The starting design is an 80-residue helical minibinder that sits against loops of a leucine-rich repeat domain-containing protein from Coriobacteriales. Every structure and binding effect described here is computed, not measured.

Target: MATYDHANTNYWSYGHQSITDVTGMGNLCGVREMQHTFNSCTALVEVDLSGLDPSSLEDLTYTFGGCSALVTIWVDSDWALPASGVSGFQTFYQCTSLVGGAGTTYASSRAGYQYMRIDGVGGAGYLTAKTS

Starting design: QPMRYSERELRRIARESVRRGPEDFAEEVKEMEGMSPEQKEDTVKFLVIRQVGREYEISRADLKRVLRLAVEVYVRELAR

Modelled complex:
Amino acid sequence: MATYDHANTNYWSYGHQSITDVTGMGNLCGVREMQHTFNSCTALVEVDLSGLDPSSLEDLTYTFGGCSALVTIWVDSDWALPASGVSGFQTFYQCTSLVGGAGTTYASSRAGYQYMRIDGVGGAGYLTAKTS
Amino acid sequence: QPMRYSERELRRIARESVRRGPEDFAEEVKEMEGMSPEQKEDTVKFLVIRQVGREYEISRADLKRVLRLAVEVYVRELAR
């Protein structure tokens, strides 16, 4: 009898100056909300979301806001946000080091949840497909 | 190890963080002029988290309380 409350990573690692990488998020089931999950994690360089099923995602507001050292976000090669029901203001606000898997660099005009996609799939994005 | 803060202290942290915003983050506050009310509240939360994370060792539970209080302060005192 699993509980539903594991579906929320809001404010999970905010402001943590020492975290340089995140793994194991693929062990979370049915994640819906990731508000401010890594807000101002200024030492964070790499996030591995492989195994994470995006089909339940609803809110990506400021998920990586202020992650100025973040370079790479890995996802499974079949990653796709739901076609509707997802929102997220400023998901990548000030992620000035972020580079998508096809070379897209950060721009302030591309900071919302729409860029939570594999770079080059449907347009510019900040995610990199983990093929191996 | 994060400290636990009294309700009075949480209210002070929230008020101080919001009231310093126009001075400390003037450009971000100016960018807010074009935002919806909901986007403004989300941005207030972002700025408060950044500032509180720099200045305090605060638990996640206390942070959630500070953020609710900060939005209330913002709406009451600074939104126009």

Helix 3 of the binder supplies most of the interface. Its Phe46 lies against target Asn39, Tyr62, Gly65, Gly66 and Tyr93, and its Ile49 against target Tyr11, Tyr14, His36 and Asn39. The following loop and helix 4 also meet target Tyr14 and Tyr11. Each trial edits the reference, the best design so far, which is initially the starting design.

Trial 1 combines Q39D, F46Y and L67Q, and is predicted to bind much worse. The variant has no reliable placement, so only its former contacts can suggest why. The edits shorten the side chain against target Phe89, add a hydroxyl to the central ring and put a polar amide against target Tyr11.

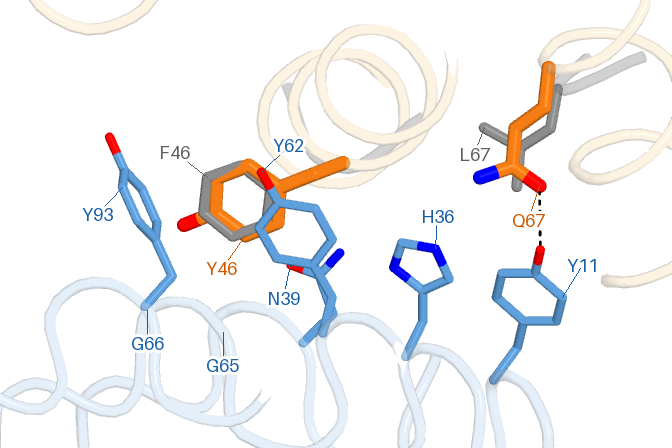
F46Y and L67Q near target Tyr11, Asn39, Tyr62 and Tyr93, with old side chains in gray, new ones in orange and target residues in blue. In every panel, a dashed line is a polar contact in that particular model; a bond that most other predictions lack is treated as absent in the text.

With F46D, S59M and R60Y, trial 2 also gives much worse predicted binding and no dependable binding geometry. Binder Ser59 and Arg60 only graze the target, so the likeliest cause is the exchange of a well-packed ring at 46 for a short carboxylate, which is costly to bury.

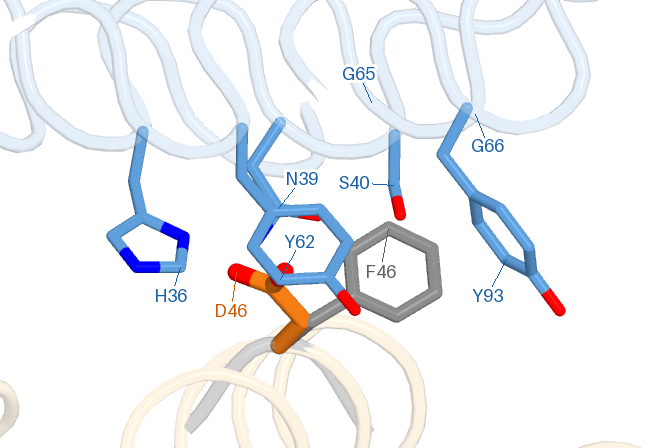
F46D, overlaid on the reference pose, with target Asn39, Tyr62 and Tyr93.

Trial 3 introduces E28D, R60F and L67N, and predicted binding falls sharply. Its orientation is uncertain. Binder Glu28 in helix 2 rests on target Tyr93 and Leu67 on target Tyr11, and shorter, polar replacements may cover these rings less well.

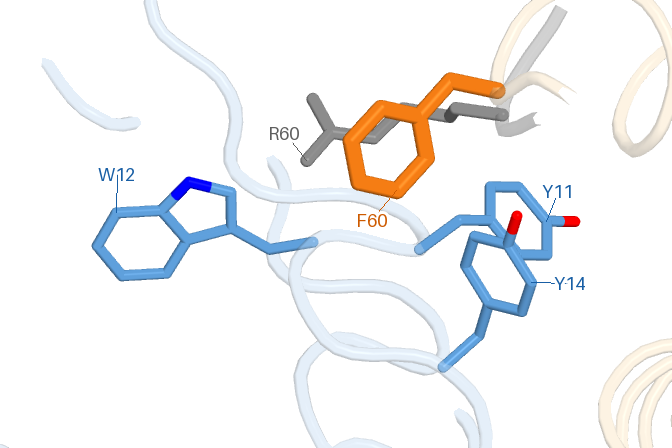
R60F beside target Tyr11, Trp12 and Tyr14.

E31D, Q39M and D42Y make up trial 4, which is expected to bind far worse. No clear arrangement emerges. Binder Asp42 fits against target Thr61 and Tyr62, where a tyrosine may be too bulky, although the accompanying edits near target Tyr93 and Phe89 could contribute.

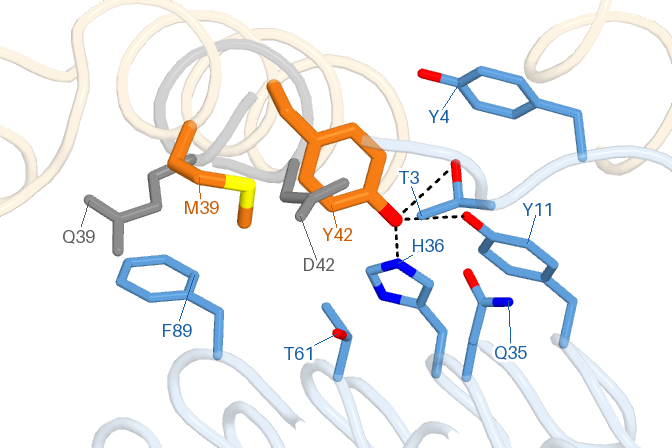
D42Y and Q39M with target His36, Thr61 and Phe89.

Trial 5 pairs K45Y with L63A, and the prediction is much worse. The complex is poorly defined. Alanine removes most of the helix 4 side chain that meets target Tyr14, while Tyr45 puts a rigid ring where a flexible lysine only brushes target Tyr11, His36 and Asn39.

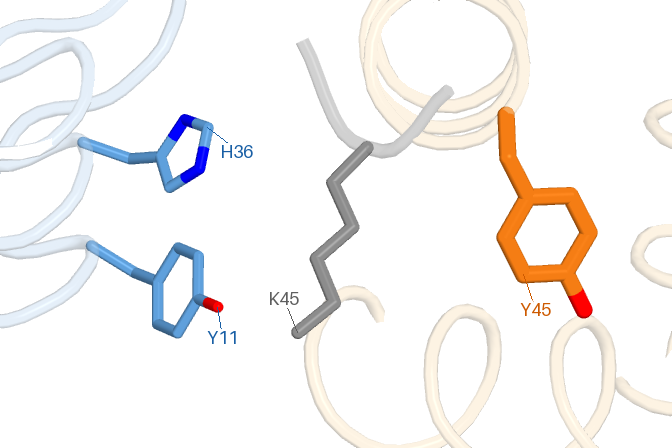
K45Y, superimposed on the reference pose, beside target Tyr11 and His36.

In trial 6, F46K, I49Y and K64W lead to far worse predicted binding. The variant finds no convincing position. Both central hydrophobic residues of helix 3 change, so a buried charge at 46 and crowding at 49 are each plausible causes. Binder Lys64 has only a marginal contact with target Tyr11 to lose.

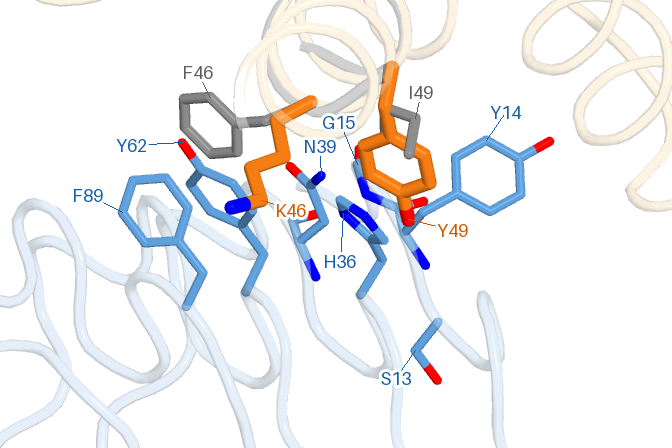
F46K and I49Y, overlaid on the reference pose, with target Tyr14, His36, Asn39 and Tyr62.

Trial 7, Q39V with L67Y, is modelled as a much worse binder. Its placement is again unresolved. Short, branched valine may not reach target Phe89 as glutamine does, and tyrosine may be too large for the space that leucine fills beside target Tyr11.

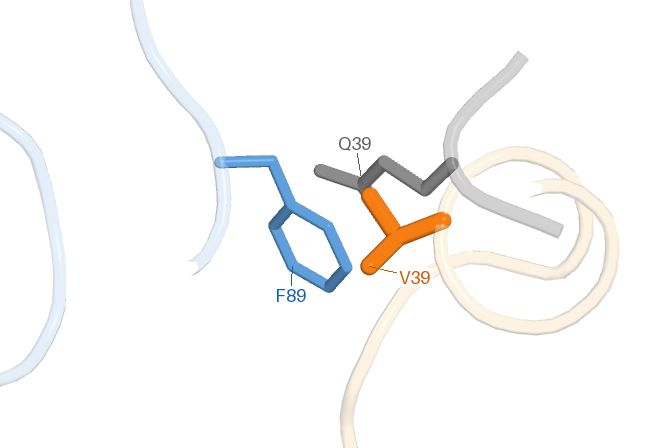
Q39V, placed on the reference pose, beside target Phe89.

D42R and I49V, in trial 8, also worsen predicted binding greatly. No trustworthy complex results. Arginine reverses the charge and adds length beside target Thr61 and Tyr62. Valine is only one carbon smaller than isoleucine, but could loosen the packing around target His36 and Asn39.

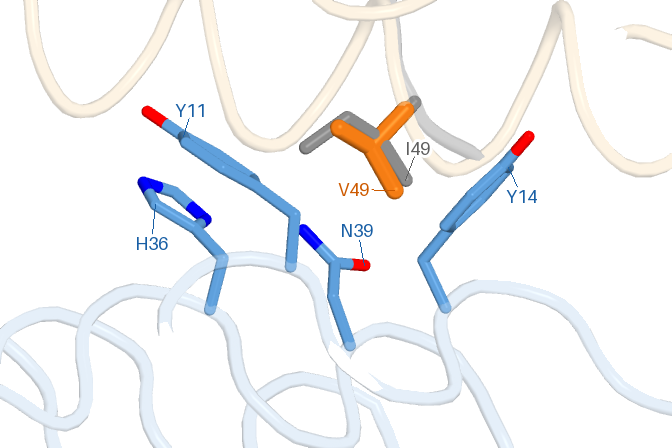
I49V, overlaid on the reference pose, with target Tyr11, Tyr14, His36 and Asn39.

Trial 9 brings Q39E, I58M and R60L, and is predicted to bind better. Leu60 in helix 4 lies against target Tyr11, which arginine scarcely reaches, and a nonpolar side chain plausibly suits that ring. Binder Glu39 retains the contact with target Phe89. Met58 still meets target Tyr14 but lacks the former backbone hydrogen bond to it. Binder Tyr56 now forms such a bond, and Val52 packs against that tyrosine as Ile49 loses contact with it. Binder Arg50 gains a hydrogen bond to target Ser40. The credit cannot be divided, and all three edits enter the new reference.

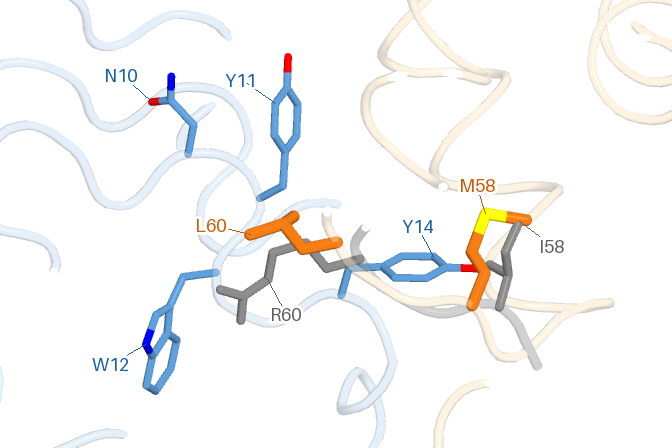
R60L and I58M with target Tyr11, Trp12 and Tyr14.

Trial 10 applies E39Y and L67A, with a much worse predicted result. The binder has no settled orientation. Tyrosine adds bulk beside target Phe89, and alanine probably leaves target Tyr11 less covered.

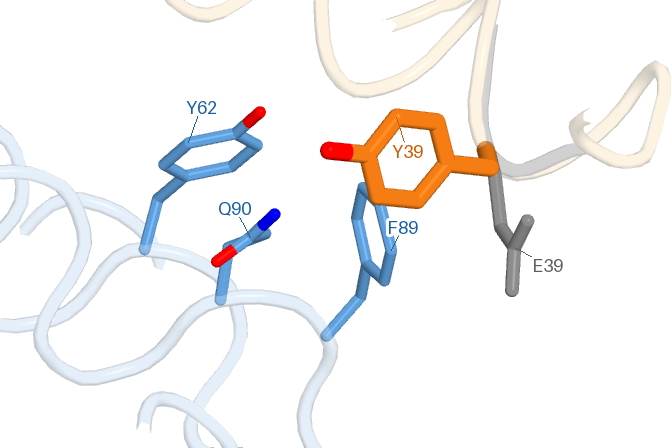
E39Y, superimposed on the reference pose, near target Tyr62, Phe89 and Gln90.

For T43V and V52F in trial 11, computed binding is far worse. The geometry is uncertain, but valine lacks the hydroxyl with which binder Thr43 can hydrogen-bond to target Tyr62. Phenylalanine may also crowd target Tyr14, which binder Val52 holds through packing and a backbone hydrogen bond.

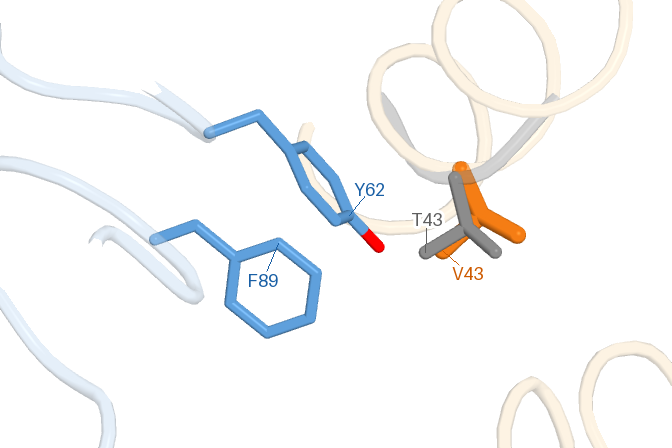
T43V beside target Tyr62 and Phe89.

Trial 12 combines E28D, M58F and L60F, and is predicted to bind much worse. Binder Asp28 hydrogen-bonds to target Tyr93 but gives up glutamate's packing there and its bond to target Gln94. Phe60 still meets target Tyr11, while Phe58 trades packing against target Tyr14 for a backbone hydrogen bond. Binder Ile49 regains contact with that tyrosine, but Val52 loses its hold on it and Arg50 loses its bond to target Ser40. The new contacts apparently do not make up for these losses.

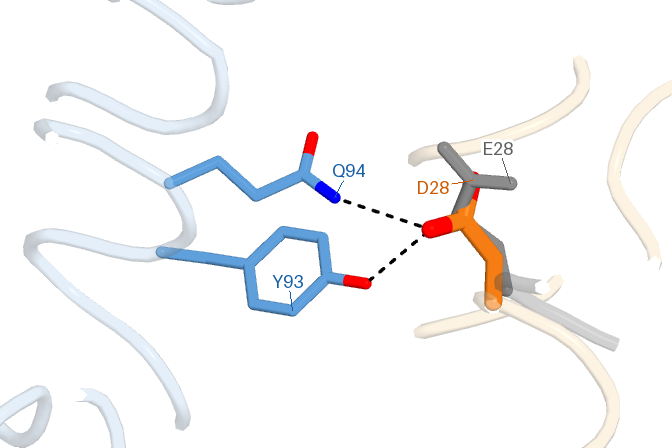
E28D with target Tyr93 and Gln94.

G21M and R50H, in trial 13, give far better predicted binding. Position 21 in helix 1 makes no persistent target contact before or after. His50 keeps the packing and hydrogen bond with target Ser40 but drops arginine's bond to target Gln94, so these contacts do not explain the gain. A compact, mostly neutral ring may be easier to accommodate than a long cation, and Met21 could act through the binder's fold. Both edits pass into the reference.

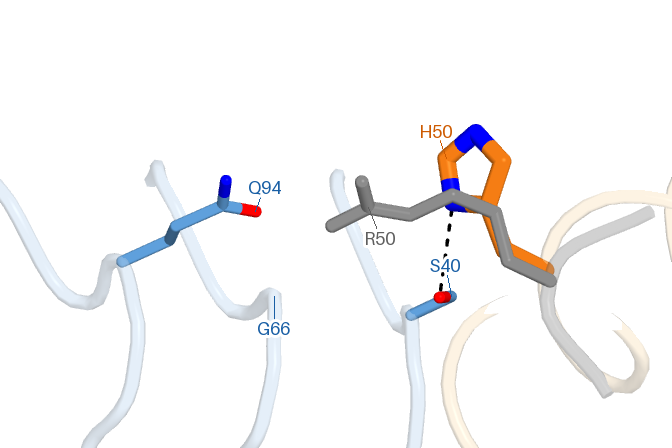
R50H with target Ser40, Gly66 and Gln94.

Trial 14 makes F46L and L60V, and the variant is expected to bind much worse. It lacks a reliable placement. Both positions stay hydrophobic but shrink: leucine cannot match a flat ring across target Gly65 and Gly66, and valine may fall short of target Tyr11.

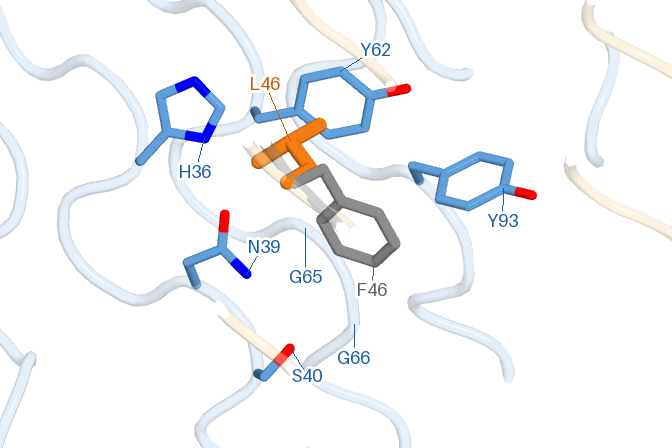
F46L, overlaid on the reference pose, with target Tyr62, Gly65, Gly66 and Tyr93.

With H50R, E57P and L63M, trial 15 is far worse in predicted binding. Arg50 restores the bond to target Gln94 and still bonds to target Ser40, but no longer packs against it. Met63 keeps target Tyr14 and loses target Tyr11, and Pro57 gives up a marginal loop contact. Packing is also lost between binder Thr43 and target Tyr62, and between binder Phe46 and target Gly66. Binder Met58 gains a backbone bond to target Tyr14 as Val52 loses one.

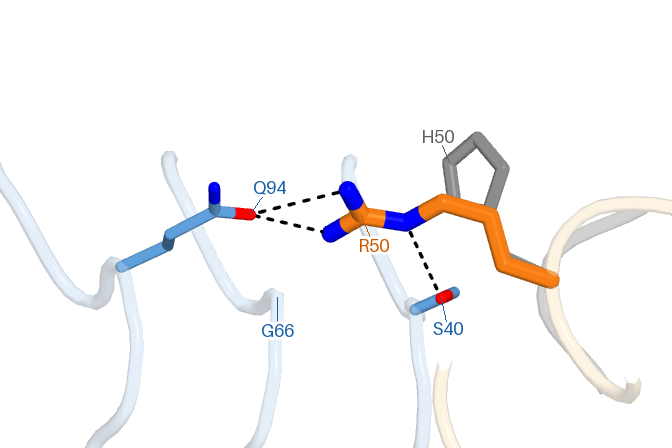
H50R beside target Ser40, Gly66 and Gln94.

Trial 16 carries only H50R and L63M, and is still predicted to bind much worse. The proline is therefore not needed for a large decline. Arg50 packs against target Ser40 here, and binder Met58 and Leu60 add contacts with target Tyr14. However, Met63 again misses target Tyr11, Thr43 loses its packing, and the backbone bonds from binder Phe46 to target Asn39 and from Val52 to target Tyr14 disappear.

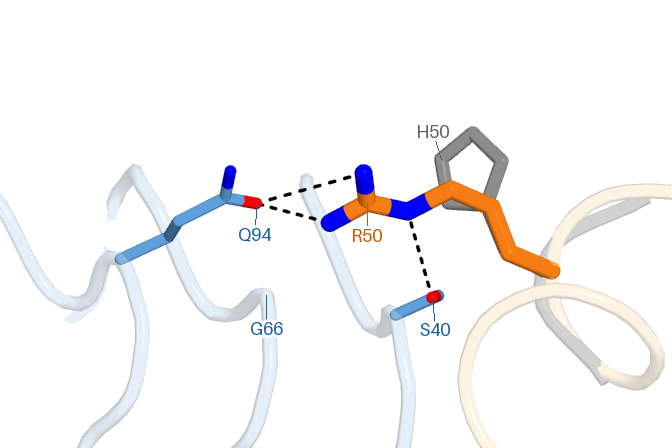
H50R near target Ser40, Gly66 and Gln94.

Trial 17 pairs H50R with R68K, and predicted binding is worse. Neither residue at binder position 68 makes a lasting target contact. Arg50 again bonds to target Ser40 and Gln94, while Val52 loses its backbone bond to target Tyr14. This points to a preference for histidine at 50, and the milder decline suggests that L63M adds a cost of its own, although neither edit is tested alone.

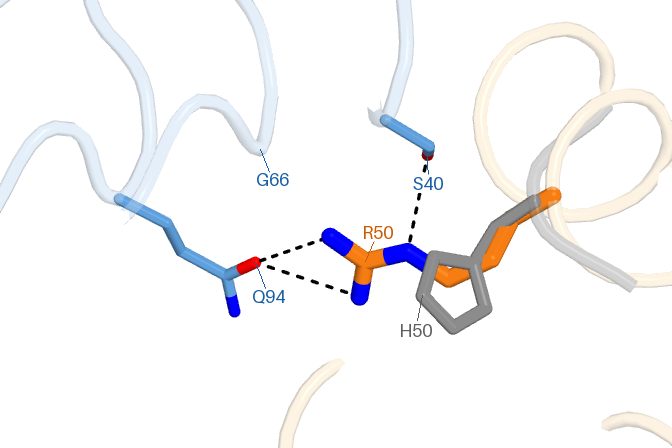
H50R with target Ser40, Gly66 and Gln94.

The best design overall comes from trial 13 and carries G21M, Q39E, R50H, I58M and R60L. It is predicted to bind far better than the starting design, with a confidently modelled interface.

Final design: QPMRYSERELRRIARESVRRMPEDFAEEVKEMEGMSPEEKEDTVKFLVIHQVGREYEMSLADLKRVLRLAVEVYVRELAR

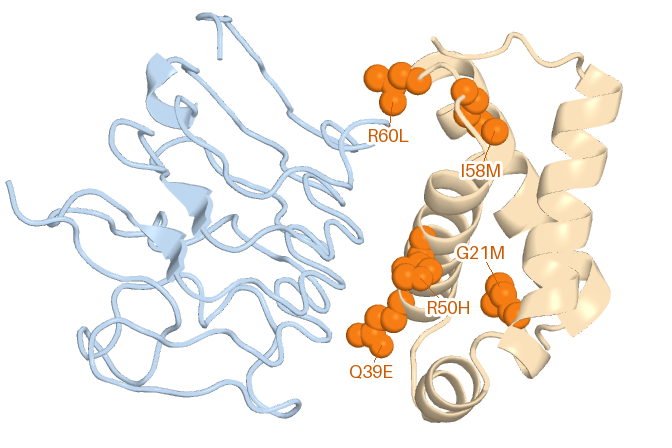
The final complex, with the target in pale blue, the binder in pale orange and side chains that differ from the start as orange spheres.

Because every trial combines edits, individual preferences remain inferences. The predictions favor a binder that covers this target's aromatic loop residues with closely fitting side chains. At the center, they favor Phe46 against target Tyr62, Gly65, Gly66 and Tyr93, Ile49 against target His36 and Asn39, and compact His50 at target Ser40. Small, polar Asp42 and Thr43 suit target Tyr62. Long side chains serve one flank, with Met35 and Glu39 at target Phe89, and Glu28 and Glu31 at target Tyr93. On the other, target Tyr11 and Tyr14 take medium-sized nonpolar residues, namely Val52, Met58, Leu60, Leu63 and Leu67, with backbone hydrogen bonds from Val52 and Tyr56.

The predictions argue against replacing Phe46 or Leu67, shortening Glu28, and adding bulk at binder positions 42, 52 or 58. They also disfavor arginine at 50, despite its extra hydrogen bond to the target.